# Mutating an antibody Fv against CutA

The target was the divalent-cation tolerance protein CutA from a Planctomycetota bacterium.

Target sequence: MTTEEHKEQRPTPAPGLAAAQAARLVCTSAPDEATAHRLARDLVQARLAACVQCVPGATSIYRWENAVEEAREVLLSIKTRQEQLEAIAAYLAREHPYDLPELVVLTPESLGAEYLAWLLAETET

Starting Fv, with VH and VL each numbered sequentially: VH: EVQLQQSGAELVRPGASVKLSCTASGFSLTLHHIHWVKQRPEQGLEWIGRINSYFGLTEYDPSFQGKATITADTSSNTAYLELSSLTSEDTAVYYCTRLDIRGDRLFAYWGQGTSVTVSS VL: DIQMTQSPASLSASVGETVTITCRASGNIDNYLAWYQQKQGKSPQLLVYNADNLEDGVPSRFSGSGSGTQYSLKINSLQPEDFGSYYCQHYNYRPPFTFGGGTKLEVK

Computed backbone of the complex, before any changes:
């Protein structure tokens, strides 16, 4: 007789995990840490994001105007919900220093159940 | 190749309006902001404003509020600067420019300029 | 709004001399500063971006420096083609992206 799982007539969902629901990740980048932190603080303060991770030290190699260019960037990972995506895009259009900033949206397969609940609560419209 | 082709010289009377054009080639206006810059004869450069044509967003230097109106027609890939209530202080060359930031890099492209002369 | 104060307004120099032009911002612009050269009757051309990075094709006798609110353009060993007007501009994310008043560099 197993301890906890034998007590149920059918298995519970995988413990600690939930499907994404409205949760989304948004990737963007900034030219420096000061810009990344400004964007991150604005997004969290406006409740457009529950959390923004800023990761310095990226080297971006890209084609621009028929040349291969290189830049150092700070990556931003924006933890948000589907309903805030349009507002995030509009915010970046106004406040991001690039004319064409990275804007990549990902749907996670699953999240920690309590983390998901917190994320959705902090990004409530 | 990125190019900004501006409309021809204008001779206009005080109190009239004028609308200058800046046609982009080699890129889409919906992906890049267009800025406008004024240069009076023998004088420096003054930033007027910019347009994000995809979102319909404009920004102006406060000194040009009410004087300048920046618009764009994305179907013709053309930005416009309209100047109203013209005075002799509006006699200048007007440039359109594309100023892109990417990382620590700036890409700058300038039109050839349009001369506006306000004369009675 | 950020105001750019550029000096000197004019400068006379001879071929082979070294000159320095300065720009002061009324607030921190985080090295988002460009330098332009403008020859008579022509559009401005980018020389330096991000305070100290030379645009491709710009001769190495040009150099930019500075940080915060204080910036300089230095031209070592002037050549005949270097005479003309020079402008700084800030582009620190929020407009207006104002220019300095300019420096007219004339042959002595």

All structures and binding effects described here came from a structure prediction model, and none was measured in a laboratory.

## 1. VH Arg102Leu and Arg105Tyr

Mutating VH Arg102 to leucine and VH Arg105 to tyrosine made predicted binding far weaker. Arg102 had rested against target Tyr62 and hydrogen-bonded to the backbone of target Leu100, while Arg105 only grazed target Tyr62 and Glu69. The model could not place the mutant reliably, leaving no new contacts to interpret. Losing the more engaged Arg102 seemed the likelier cause, though the mutations were not separated. The starting design remained the parent.

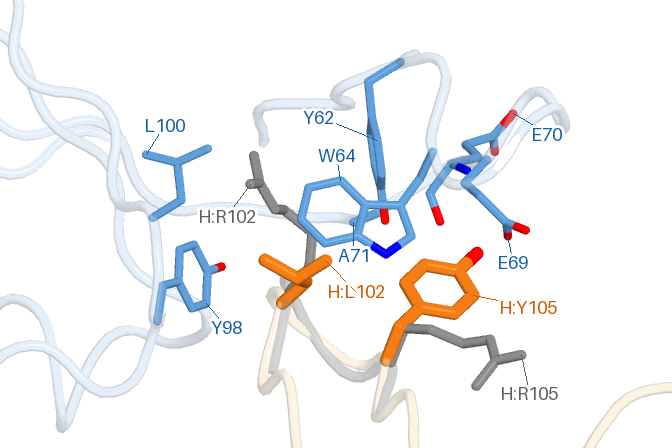
VH Arg102Leu and Arg105Tyr overlaid on the parent's pose near target Tyr62, Glu69 and Leu100, with old side chains gray, new ones orange and target residues blue. Here and below, any dashes link polar atoms that lie close in one sampled model; the text counts only contacts that most of the models share.

## 2. VL Tyr93Gln

VL Tyr93Gln was expected to help. The tyrosine had simply leaned on target Arg38, in a helix, whereas glutamine kept that contact and added a hydrogen bond. An amide oxygen is a good acceptor for arginine, which may explain the gain. Elsewhere, VH Phe55 picked up a contact with target Ala89. This mutant became the parent.

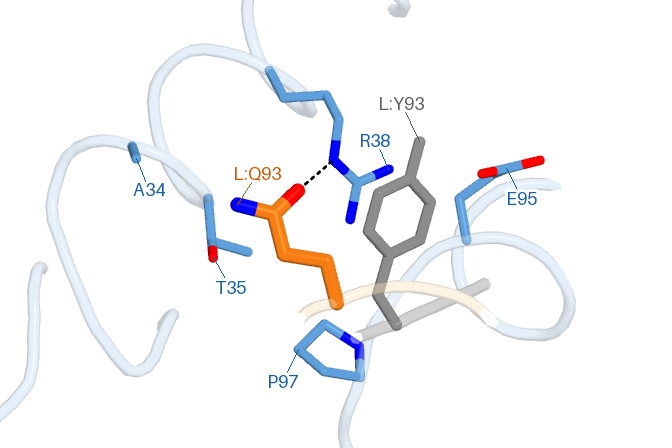
VL Tyr93Gln beside target Thr35, Arg38 and Glu95.

## 3. VH Phe55Met

With VH Phe55Met, predicted binding stayed about the same. This CDR-H2 phenylalanine had covered target Ala89 and Ala93, and methionine covered Ala90 and Ala93 instead. The small alanine patch apparently accepted a flexible hydrophobic chain as readily as a ring. The parent kept Phe55.

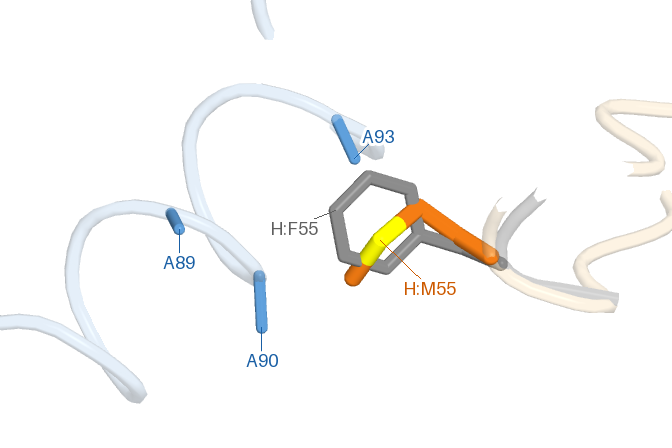
VH Phe55Met next to target Ala89, Ala90 and Ala93.

## 4. VH Ile101Val

The predicted effect of VH Ile101Val, in CDR-H3, was neutral. Both side chains sat against target Tyr98, suggesting that isoleucine's extra carbon added little to the contact. The mutation was not carried forward.

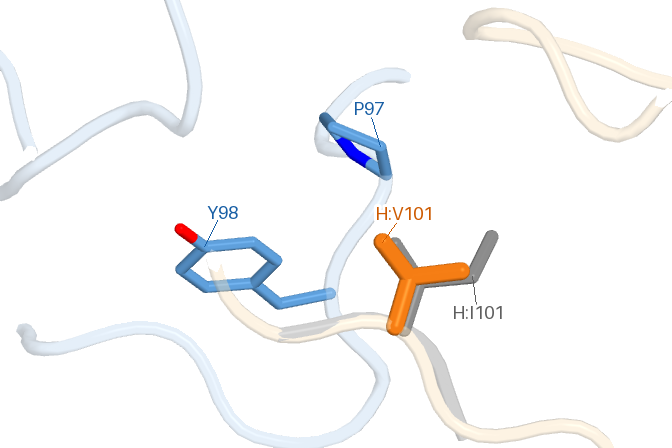
VH Ile101Val with target Pro97 and Tyr98.

## 5. VH Arg105Asn and Phe107Tyr

The mutant combining VH Arg105Asn and Phe107Tyr was expected to be a stronger binder. Arg105 had made no lasting contact in the parent, but the shorter asparagine hydrogen-bonded to target Tyr62 and the backbone of target Glu70. Tyr107 preserved the phenylalanine's packing against target Trp64 and Glu69, and added hydrogen bonds to Tyr62 and Glu69.

Both CDR-H3 mutations thus supplied partners for polar groups on the target's strands. That plausibly drove the improvement, although neither could be credited alone. Both passed into the new parent.

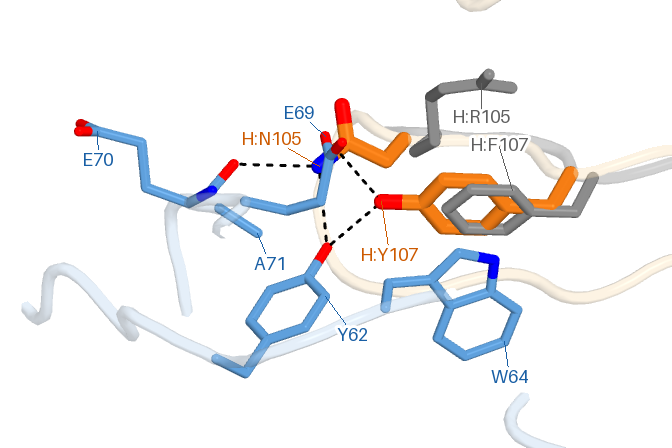
VH Arg105Asn and Phe107Tyr among target Tyr62, Trp64, Glu69 and Glu70.

## 6. VH Arg98Glu and Asp104Glu

Together, VH Arg98Glu and Asp104Glu left the Fv far less likely to bind, by the model. Arg98 had formed a salt bridge with target Glu65, while Asp104 had only brushed target Glu70, Ala71 and Arg72. No dependable arrangement of the complex emerged for the mutant. The charge reversal was the natural suspect, since it would replace attraction to Glu65 with repulsion. The parent was unchanged.

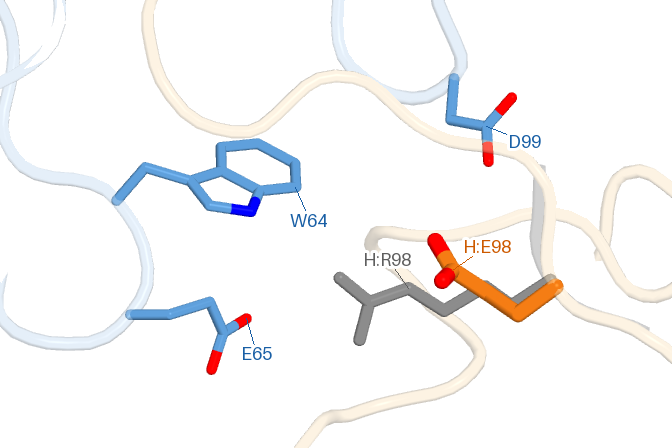
VH Arg98Glu overlaid on the parent's pose, near target Trp64, Glu65 and Asp99.

## 7. VH His33Lys and Arg102Tyr

VH His33Lys with Arg102Tyr had a strongly negative predicted effect. In CDR-H1, His33 had held target Asp99 through packing and both side-chain and backbone hydrogen bonds, and lysine retained only the backbone bond. Tyr102 still lay against target Tyr62 and Tyr98, but it traded arginine's salt bridge with target Glu73 for packing and a hydrogen bond, and lost the bond to the target's Leu100 backbone.

Nearby, VH Asp100 came close to the like-charged target Glu65, and VL Arg94 lost its bond to the backbone of target Arg94. New contacts from VH Ile101 to target Pro97 and Asp99 evidently did not compensate. Either mutation could have been responsible, and both were dropped.

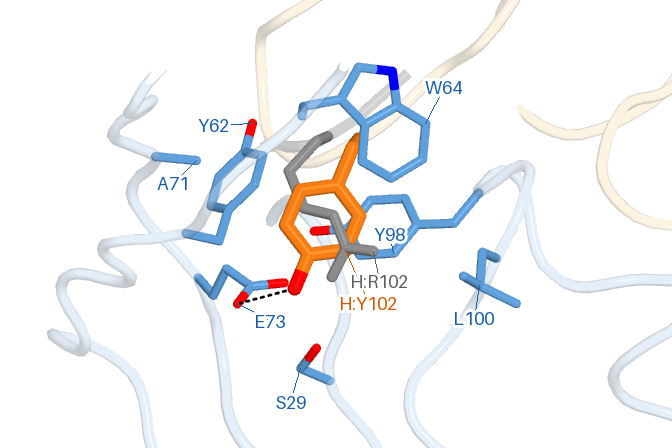
VH Arg102Tyr surrounded by target Tyr62, Glu73, Tyr98 and Leu100.

## 8. VH Phe55Tyr and Asp104Glu

Predicted binding was stronger with VH Phe55Tyr and Asp104Glu. Where aspartate had hardly reached the target, Glu104 packed against target Ala71, hydrogen-bonded to the backbone of target Arg72 and formed a salt bridge with its side chain. Tyr55 stayed on target Ala93 but left Ala89, and VH Tyr109 gained a hydrogen bond to target Glu65.

The contacts pointed to glutamate's extra reach, though no mutant isolated it. The result also suggested that Arg98Glu had done the damage in mutant 6. Tyr55 and Glu104 both joined the parent.

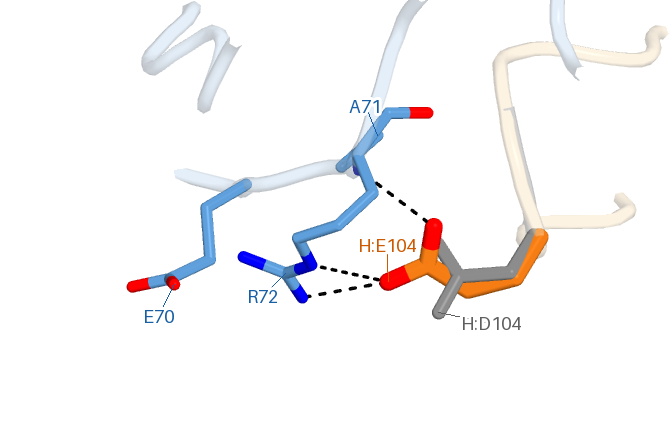
VH Asp104Glu alongside target Glu70, Ala71 and Arg72.

## 9. VH His33Arg and Glu104Gln

Pairing VH His33Arg with Glu104Gln was expected neither to help nor to hurt. Arg33 kept histidine's packing and backbone bond with target Asp99, made a salt bridge to it, and hydrogen-bonded to the target backbone at Ala93, His96, Pro97 and Tyr98. Neutral Gln104 bonded to the backbone of target Pro31 and Arg72 but gave up the salt bridge and the Ala71 contact.

VH Tyr55 also gained packing on target Ala90, while VL Gln93 lost its packing on target Arg38. Gains and losses may have cancelled, and the parent was retained.

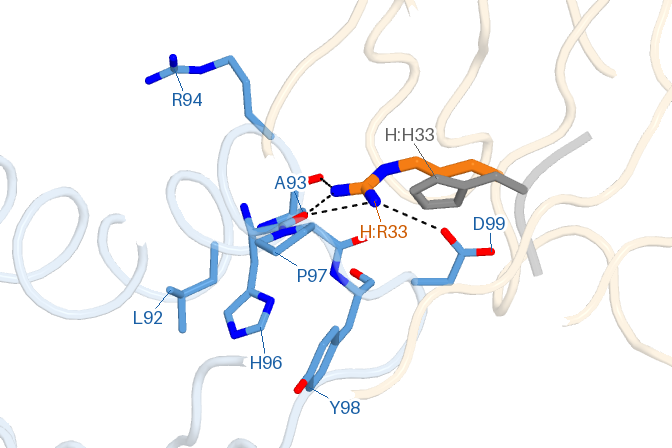
VH His33Arg near target Ala93, His96, Pro97, Tyr98 and Asp99.

## 10. VH Leu57Tyr

VH Leu57Tyr left predicted binding essentially unchanged. The CDR-H2 leucine had touched target Ala93 and Arg94, whereas tyrosine touched only Arg94. A larger ring seemed to offer no advantage on this helix, so Leu57 stayed.

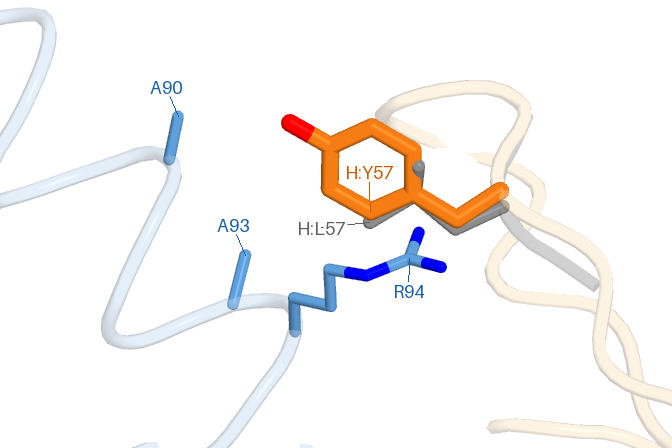
VH Leu57Tyr beside target Ala90, Ala93 and Arg94.

## 11. VH Asp100Tyr

By the model, the VH Asp100Tyr mutant was about as likely to bind as the parent. Aspartate had rested on target Trp64, close to the negative charge of target Asp99. Tyrosine removed that charge pairing and packed against both residues, and VH Arg98 gained contact with Trp64. However, VH Tyr109 lost its hydrogen bonds to target Trp64 and Glu65, perhaps offsetting the benefit. Asp100 was kept.

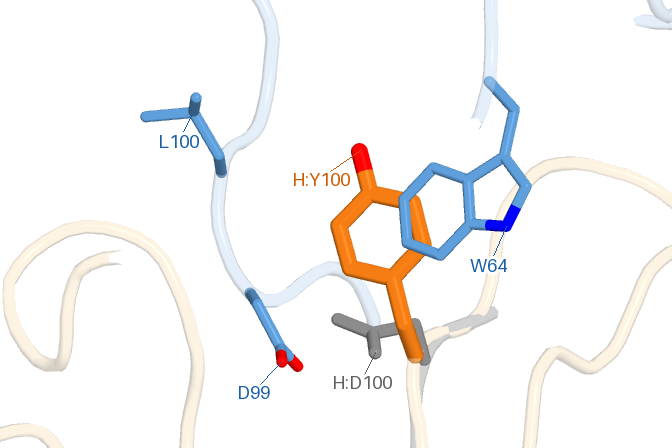
VH Asp100Tyr with target Trp64, Asp99 and Leu100.

## 12. VH Asp100Leu and Gly103Arg

VH Asp100Leu plus Gly103Arg was expected to give a much weaker binder. Leu100 contacted target Trp64 and Asp99, as the tolerated tyrosine had. Arg103 reached target Tyr62, Ala71 and Tyr98 and formed a salt bridge with Glu73, but glycine's backbone hydrogen bond to Tyr98 disappeared.

Also lost were a hydrogen bond from VH His33 to target Asp99, the packing of VH Ile101 on target Tyr98, and the salt bridge from VH Glu104 to target Arg72. New bonds from VH Arg50 to the target's Arg94 backbone and from VH Asn105 to target Glu69 did not make up the difference. A bulky replacement for glycine probably disturbed the loop's fit, though leucine may have contributed. Neither mutation was adopted.

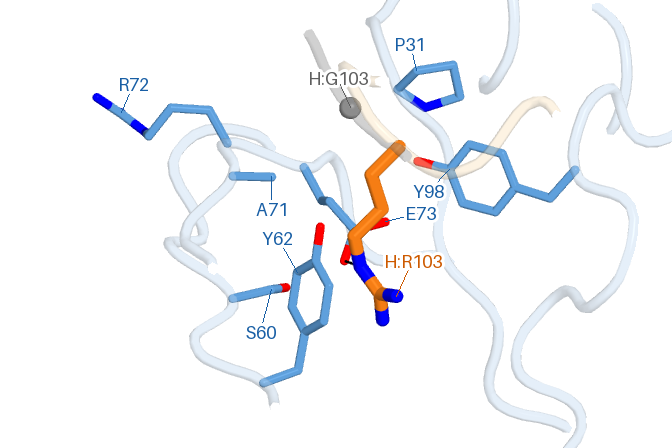
VH Gly103Arg among target Tyr62, Ala71, Glu73 and Tyr98.

## 13. VL Arg94Tyr

VL Arg94Tyr, in CDR-L3, made little difference to predicted binding. The arginine had packed and formed a salt bridge with target Glu95, and bonded to the backbone of the target's own Arg94. Tyrosine instead hydrogen-bonded to target Arg38 and Glu95 and lay against Arg38. The exchange appeared roughly even, and the parent stood.

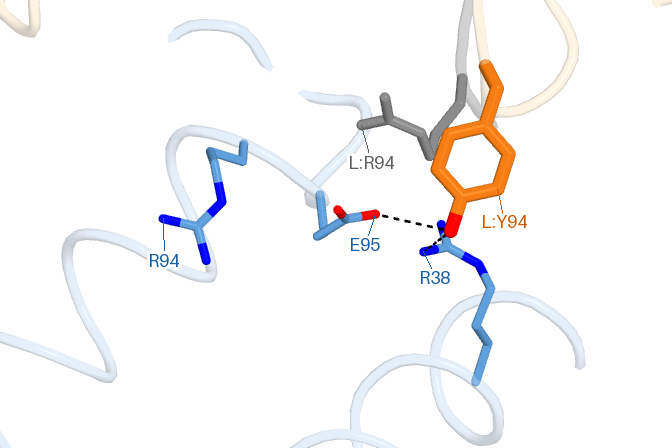
VL Arg94Tyr next to target Arg38, Arg94 and Glu95.

## 14. VH Tyr109His and VL Arg94Pro

The combined predicted effect of VH Tyr109His and VL Arg94Pro was neutral. His109 kept the hydrogen bond to target Glu65 but not the one to Trp64. Pro94 had no stable contact to replace arginine's salt bridge, and neighboring VL Gln93 left target Arg38 for Pro97. The contacts did not explain why these losses cost so little. The mutations were not kept.

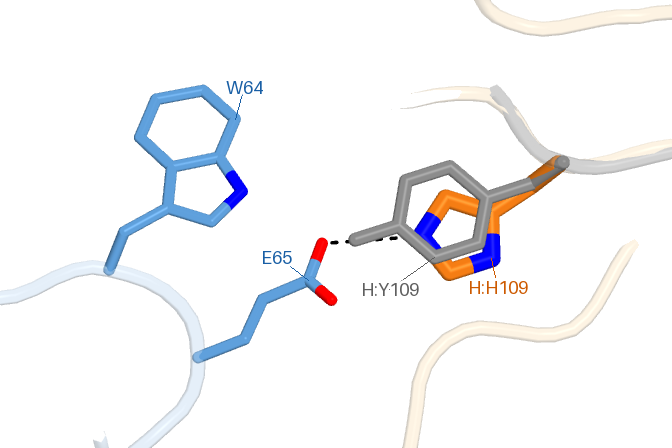
VH Tyr109His near target Trp64 and Glu65.

## The final design

The best design was mutant 8, carrying VL Tyr93Gln and VH Phe55Tyr, Asp104Glu, Arg105Asn and Phe107Tyr. Its predicted binding was far stronger than that of the starting Fv, and its interface was modelled with confidence.

Final sequence: VH: EVQLQQSGAELVRPGASVKLSCTASGFSLTLHHIHWVKQRPEQGLEWIGRINSYYGLTEYDPSFQGKATITADTSSNTAYLELSSLTSEDTAVYYCTRLDIRGENLYAYWGQGTSVTVSS VL: DIQMTQSPASLSASVGETVTITCRASGNIDNYLAWYQQKQGKSPQLLVYNADNLEDGVPSRFSGSGSGTQYSLKINSLQPEDFGSYYCQHYNQRPPFTFGGGTKLEVK

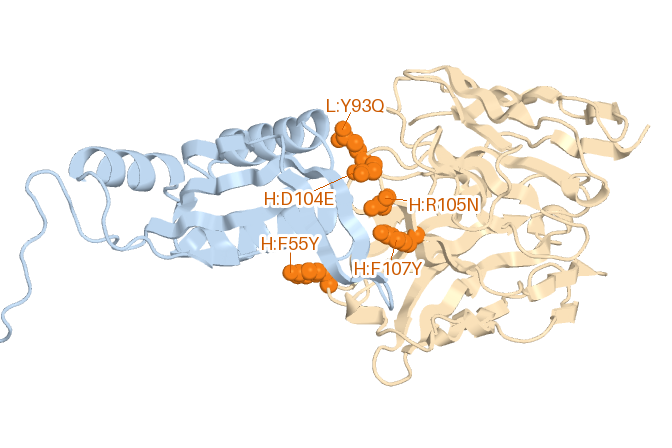
The final complex, with the target pale blue, the binder pale orange and side chains that differ from the start as orange spheres.

## What CutA wants from a binder

The predictions favored an interface carried by CDR-H3, with charges matched to the target: VH Arg98 for target Glu65, VH Arg102 for Glu73, and the longer acid, glutamate, at VH 104 for Arg72. Around target Tyr62, Trp64 and Glu69, they favored a short amide at VH 105 together with a hydrogen-bonding aromatic at VH 107. Target Tyr98 suited a branched hydrophobic residue at VH 101 and glycine at VH 103, while target Asp99 suited histidine or arginine at VH 33.

Against the target's helices, glutamine was preferred to tyrosine at VL 93, while VH 55, VH 57 and VL 94 tolerated varied side chains. The predictions argued against reversing the charge at VH 98, replacing VH Arg102 or adding bulk at VH 103, although each warning came from a double mutant. Overall, they favored adding polar contacts while leaving those CDR-H3 anchors intact.